The target was an aspartyl protease from Paenibacillus.

Target sequence: MKIDYINGLLQTSITITYKGKSIVIDKLVIDTGASHSLLSADIVSLIDVFFENSDEIVNSYGIGGEESSYRKMFQRVQLGDFEILNFKLDIGALHEHLDIHGLIGLDLLIAANMIIDLNKLAIYPAIIN

Starting minibinder sequence: SLPRYLRQISALLGRLQSGQIDAKQAFAVFDILMEQNAPAFTDAELRAMRQDTEAEIRRVAAQ

All structures and binding outcomes described here were computed, and none was measured.

The first variant combined R4Y and I32E. In the starting binder, Arg4 on helix 1 lay against target Phe50, and Ile32 on helix 2 against target Tyr70, Gly92 and Ala93. The model suggested that the pair severely hindered recognition of the target, and the starting design was retained. No reliable binding geometry emerged. A carboxylate may have been costly to bury at position 32, although neither substitution was tested alone.

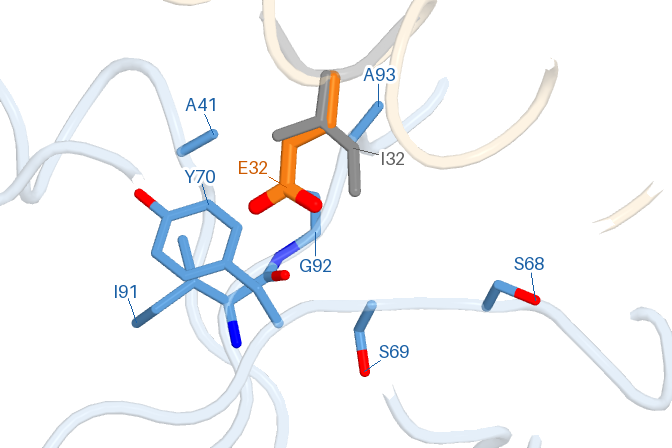
I32E overlaid on the earlier design's pose near target Tyr70, Gly92 and Ala93, with the old side chain gray, the new one orange and target residues blue. In every panel, a dashed line is a polar contact in that particular model; the discussion ignores those that don't recur across predictions.

Q36F replaced a helix 2 glutamine that hydrogen-bonded to target Tyr70 and the backbone of Ala41 and Val49, while contacting Ala41, Phe50 and Tyr70. Incorporating it was predicted to reduce affinity greatly, and it was dropped. The binder could not be placed with confidence, plausibly because a bulky phenyl ring cannot supply an amide's hydrogen bonds.

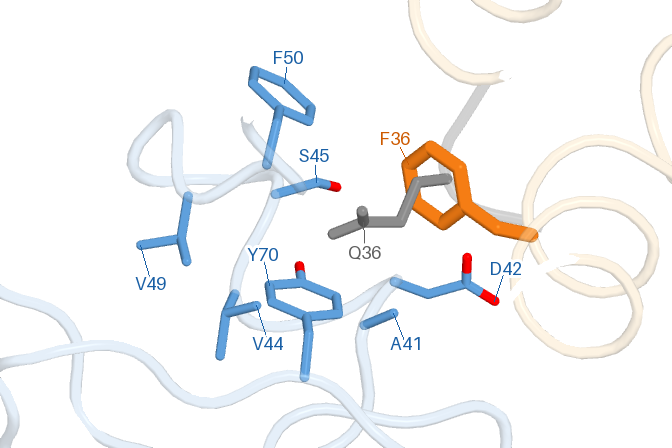
Q36F with target Ala41, Val49, Phe50 and Tyr70.

R15P and E35N were introduced together. Binder Arg15, on helix 1, contacted target Phe51 and Ile57 and hydrogen-bonded to the backbone of Asn53 and Asp55; binder Glu35, on helix 2, touched target Ala93 and the like-charged Asp42. Predicted binding was essentially unaffected, and neither was kept. Pro15 made no persistent contact, and Asn35 only grazed Asp42. Binder Ala11 gained contact with target Phe51, while binder Ala28 and Ile32 parted from target Ser68 and Ala93, respectively. Relief of charge repulsion may have offset the losses.

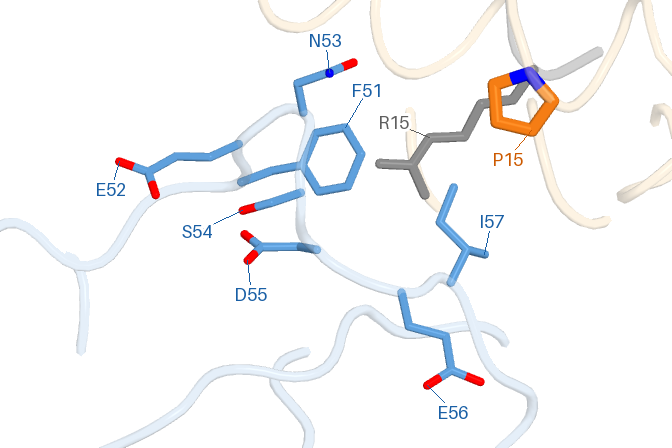
R15P with target Phe51, Asn53, Asp55 and Ile57.

Q8Y altered a helix 1 glutamine that rested on target Phe51 and hydrogen-bonded to its backbone. Against the best design so far, modelled binding was far weaker, so Gln8 stayed. The model found no dependable arrangement for the complex. Tyrosine was probably too large to reproduce the backbone hydrogen bond.

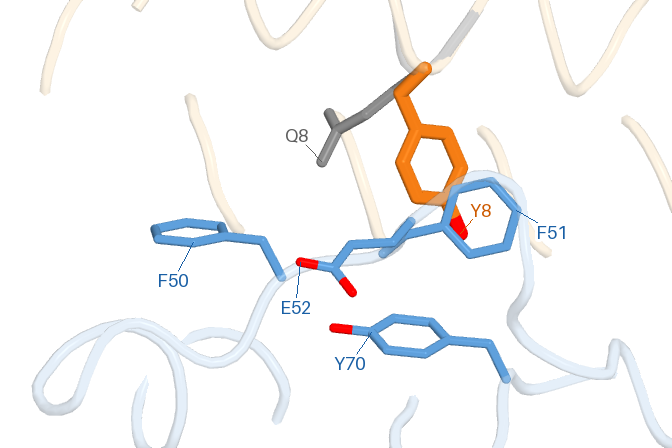
Q8Y overlaid on the earlier design's pose, with target Phe50, Phe51 and Glu52.

I32Q placed an amide where binder Ile32 met target Tyr70, Gly92 and Ala93. Compared with the best design so far, it produced much looser predicted binding and was discarded. Its contacts could not be assigned reliably, but this largely nonpolar patch probably offered little compensation for stripping water from an amide.

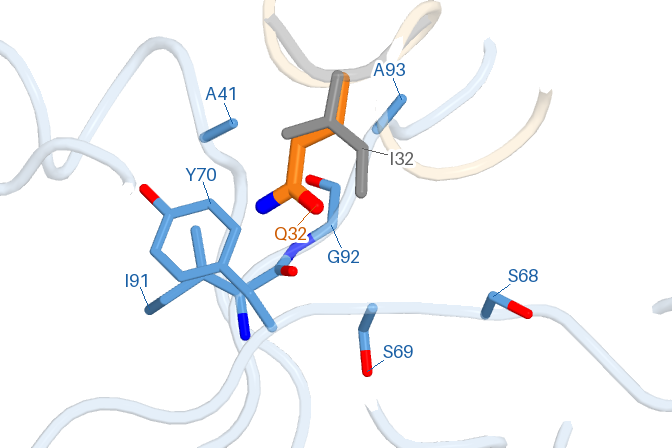
I32Q overlaid on the earlier design's pose, with target Tyr70, Gly92 and Ala93.

Q36W put an indole in place of the binder glutamine that hydrogen-bonded to target Ala41, Val49 and Tyr70. Following this substitution, the target was expected to be bound far worse than by the best design so far, and Gln36 was retained. The binding mode was uncertain. As with phenylalanine, a large ring seemed a poor match for a site with polar groups to satisfy.

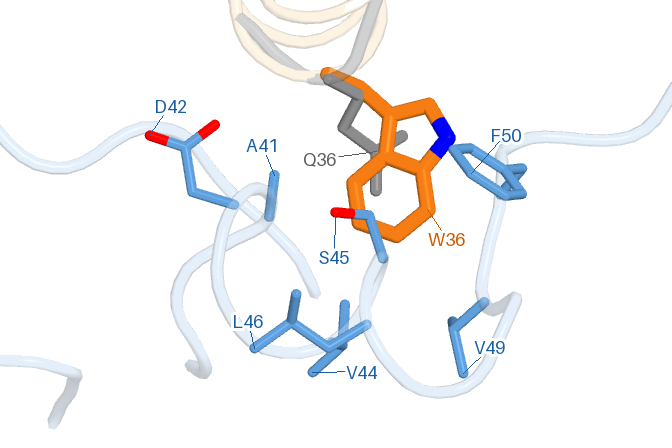
Q36W overlaid on the earlier design's pose, with target Ala41, Ser45, Val49 and Phe50.

I32L exchanged the binder isoleucine facing target Tyr70, Gly92 and Ala93 for its isomer. The model suggested that this strongly hindered recognition, and it was not adopted. No well-defined complex was obtained. Because leucine preserves size and hydrophobicity but branches farther from the backbone, shape appeared to matter here.

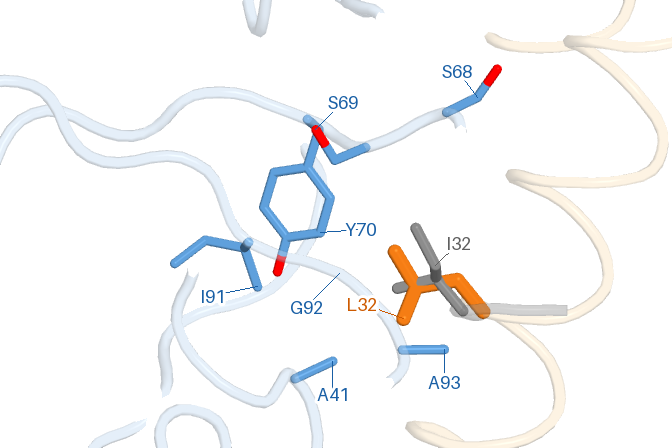
I32L with target Tyr70, Gly92 and Ala93.

I32V removed a carbon from the same side chain, which lay on target Tyr70, Gly92 and Ala93. Incorporating valine was predicted to reduce affinity, so Ile32 stayed. Val32 kept those partners, and binder Gln36 gained contact with target Ser45. Sharing isoleucine's β-branch may have made the penalty milder than for leucine, while the shorter chain probably filled the site less completely.

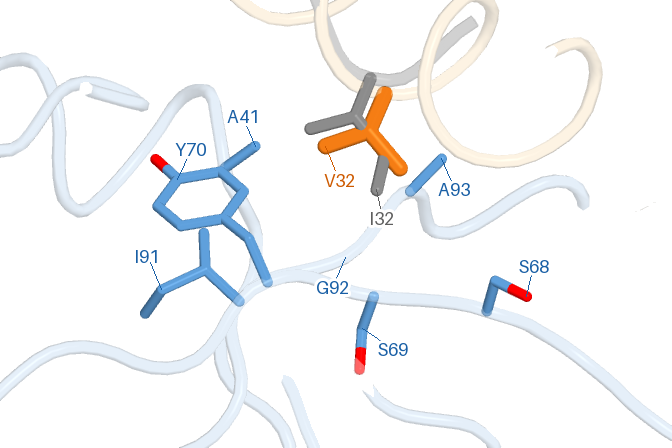
I32V with target Ala41, Tyr70, Gly92 and Ala93.

I32S introduced a small polar residue at the binder's contact with target Tyr70, Gly92 and Ala93. Computed binding suffered heavily, and the variant was set aside. The model could not position it convincingly; serine presumably gave up most of the nonpolar surface that isoleucine had buried.

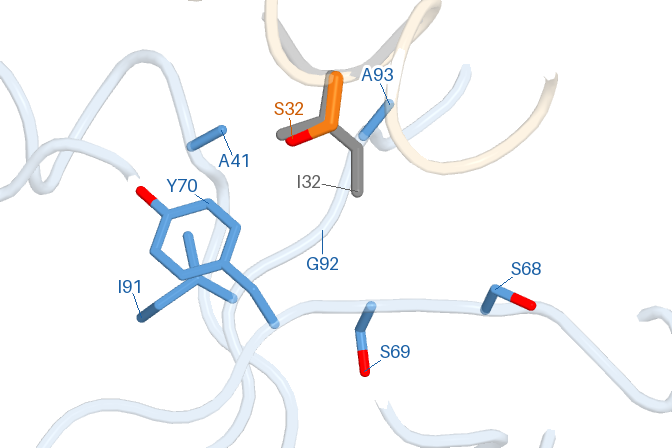
I32S overlaid on the earlier design's pose, with target Tyr70, Gly92 and Ala93.

A28L enlarged a helix 2 alanine that touched target Ser68. Relative to the best design so far, predicted binding was weaker, and leucine was not kept. There was no trustworthy structure to explain the loss, although a branched hydrocarbon may have fitted this polar stretch of target strand poorly.

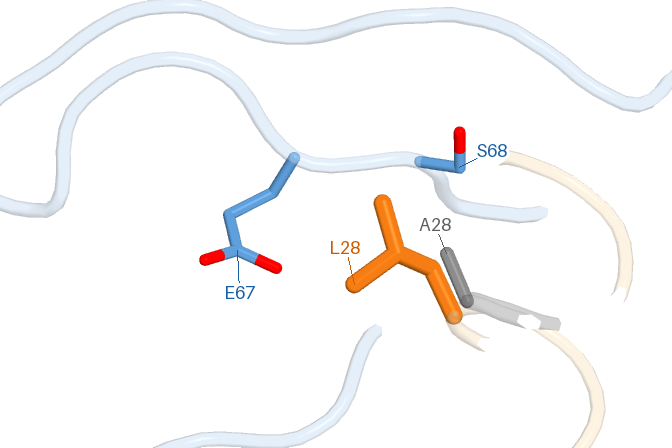
A28L with target Glu67 and Ser68.

R4M was paired with Q36W, changing the binder's contact with target Phe50 and its hydrogen-bonding partner for target Ala41, Val49 and Tyr70. The pair produced far looser modelled binding than the best design so far and was rejected. Its placement on the target was unresolved. Q36W alone had incurred a large penalty, so little could be inferred about Met4.

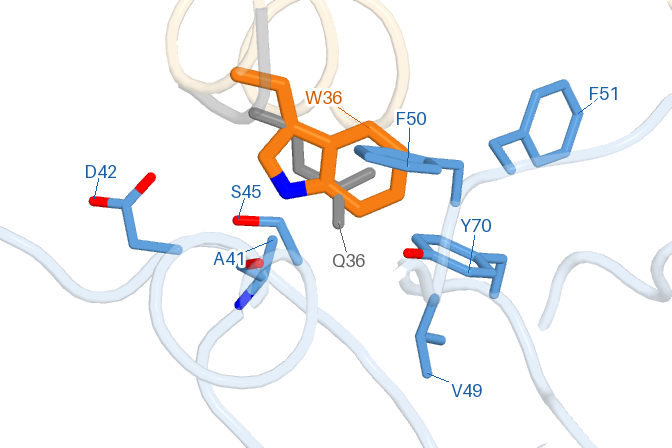
Q36W with target Ala41, Val49, Phe50 and Tyr70.

E35R reversed the charge of the binder glutamate that lay against target Asp42 and Ala93. Following this substitution, the target was expected to be bound better than by the starting design, and the variant became the best design so far. Arg35 maintained contact with Ala93. The likely benefit was electrostatic, since a positive side chain had replaced a negative one near Asp42.

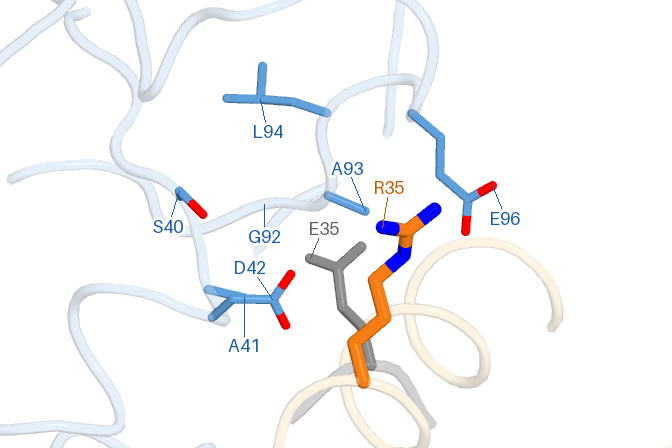
E35R with target Asp42, Ala93, Leu94 and Glu96.

R15M and A28M were added to the E35R design. Binder Arg15 had contacted target Phe51 and Ile57 and hydrogen-bonded to the Asn53 and Asp55 backbone, while binder Ala28 had touched target Ser68. The model suggested that recognition was about the same, and neither was carried forward. Met15 kept the nonpolar contacts without the hydrogen bonds, Met28 reached target Glu67 as well as Ser68, and binder Gln36 no longer packed against target Tyr70. Gains and losses may have cancelled, or each may have been small.

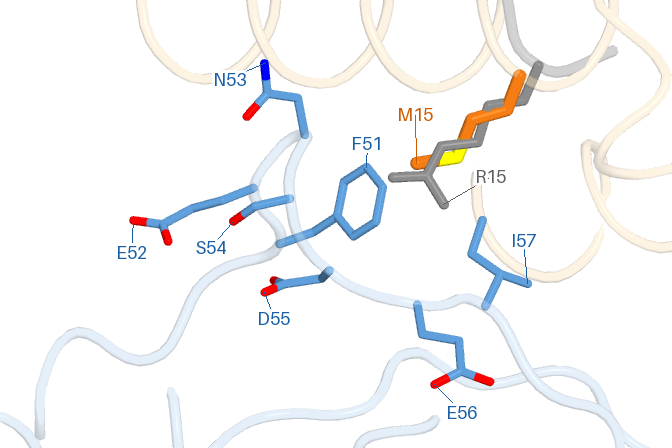
R15M with target Phe51, Asn53, Asp55 and Ile57.

Q8I and A11T both lay on helix 1, where Gln8 touched target Phe51 and hydrogen-bonded to its backbone, and Ala11 touched target Asn53. Predicted binding suffered, and both were dropped. Ile8 still met Phe51 but lacked the hydrogen bond, whereas Thr11 added one to Asn53. Target Phe51 gained contact with binder Val29 and a backbone hydrogen bond with binder Gln36, but lost binder Arg15. Binder Gln25 reached target Ile57, and binder Arg4 left target Phe50. Losing the Gln8 bond may have outweighed the gains, but the substitutions were not separated.

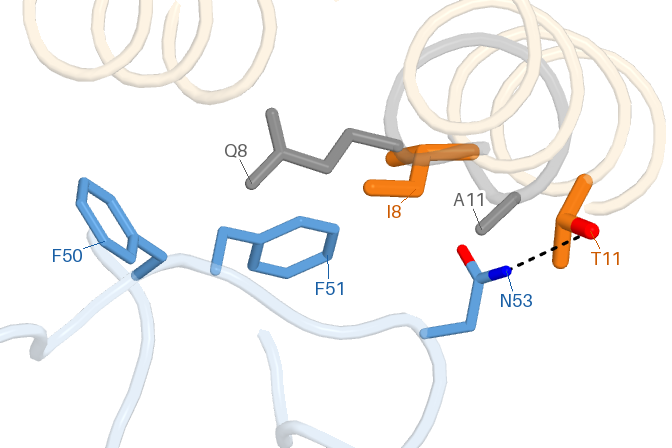
Q8I and A11T with target Phe50, Phe51 and Asn53.

L12G and R35G removed the side chains of binder Leu12, which brushed target Ile57 from helix 1, and binder Arg35, which rested on target Ala93. Against the best design so far, computed binding was much weaker, and the variant was discarded. Gly12 had no stable contact, Gly35 scarcely reached target Asp42, and binder Gln25 lost a hydrogen bond to target Asn59. Beyond removing contacts and a positive charge, the glycines may have destabilized both helices.

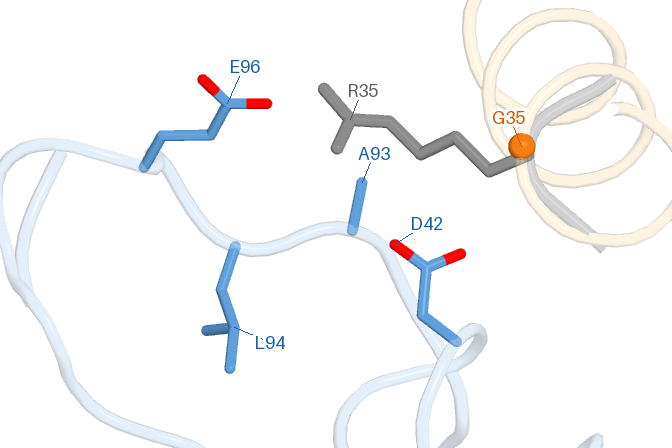
R35G with target Asp42, Ala93, Leu94 and Glu96.

I32L was tested again with Arg35 present, at the binder position facing target Tyr70, Gly92 and Ala93. It produced looser predicted binding than the best design so far, so Ile32 remained. Leu32 reached the same partners, but packing was lost between binder Arg35 and target Ala93 and between binder Gln36 and target Tyr70. The altered branching may have displaced these neighbors on the helix.

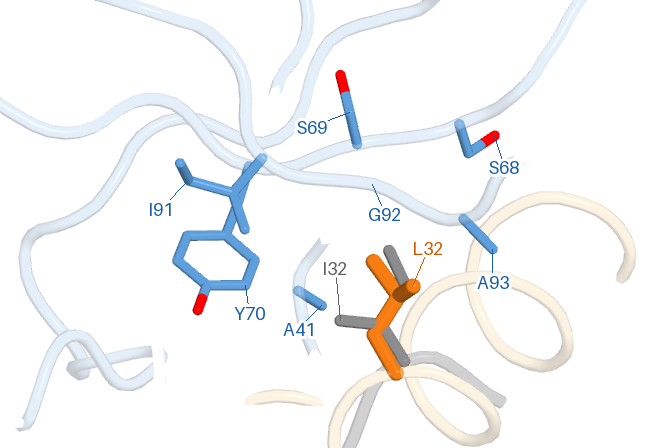
I32L with target Ala41, Tyr70, Gly92 and Ala93.

A28D and L33I changed helix 2 residues that contacted target Ser68 and Phe51, respectively. Following these substitutions, the target was expected to be bound better than by the best design so far, and both were carried forward. Asp28 stayed against Ser68 and hydrogen-bonded to its backbone, while Ile33 preserved the Phe51 contact. Binder Val29 also reached Phe51, and binder Gln36 bonded to that residue's backbone. Either the added hydrogen bonding or repacking around the ring could have contributed, and neither substitution was isolated.

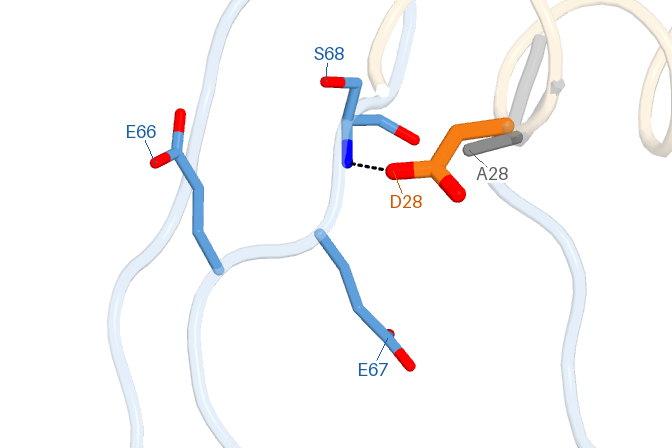
A28D with target Glu66, Glu67 and Ser68.

A11I enlarged the helix 1 alanine beside target Asn53. The model suggested that it enhanced recognition of the target, and it was kept. Ile11 contacted both Asn53 and target Phe51. Binder Arg15 lost contact with target Ile57, and the recently gained interactions of binder Val29 and Gln36 with Phe51 disappeared. Covering the aromatic ring with a larger nonpolar side chain probably outweighed these losses.

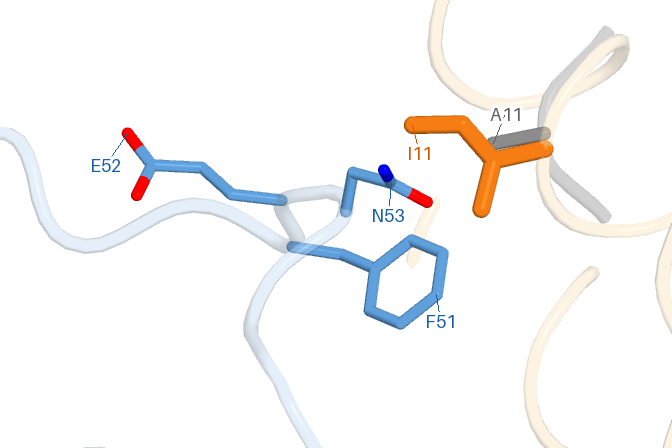
A11I with target Phe51, Glu52 and Asn53.

The best design overall carried A11I, A28D, L33I and E35R. It was predicted to bind far better than the starting design, with a confidently modelled interface.

Final sequence: SLPRYLRQISILLGRLQSGQIDAKQAFDVFDIIMRQNAPAFTDAELRAMRQDTEAEIRRVAAQ

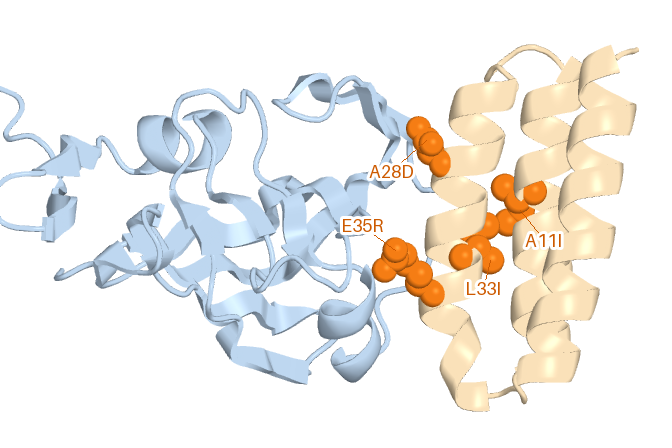
The whole final complex, with the target pale blue, the binder pale orange and the side chains that differ from the start as orange spheres.

Taken together, the predictions favored a binder anchored by Ile32 and Gln36 on helix 2. Position 32 called for a nonpolar, β-branched side chain of isoleucine's size against target Tyr70, Gly92 and Ala93, and position 36 for an amide bonding to target Tyr70 and the Ala41 and Val49 backbone. A positive charge suited position 35, where the final model showed a salt bridge to target Asp42 and a hydrogen bond to the target Leu94 backbone. Target Phe51 was best served by the backbone hydrogen bond from binder Gln8 and nonpolar contact from binder Ile11. Binder Asp28, bonded to the target Ser68 backbone, and binder Ile33, against Phe51, were favored as a pair, while position 15 appeared tolerant in the combinations tested. The predictions disfavored aromatic rings at binder positions 8 and 36, polar, shorter or differently branched residues at 32, leucine at 28, an acidic residue facing target Asp42, and the combination of glycines at 12 and 35.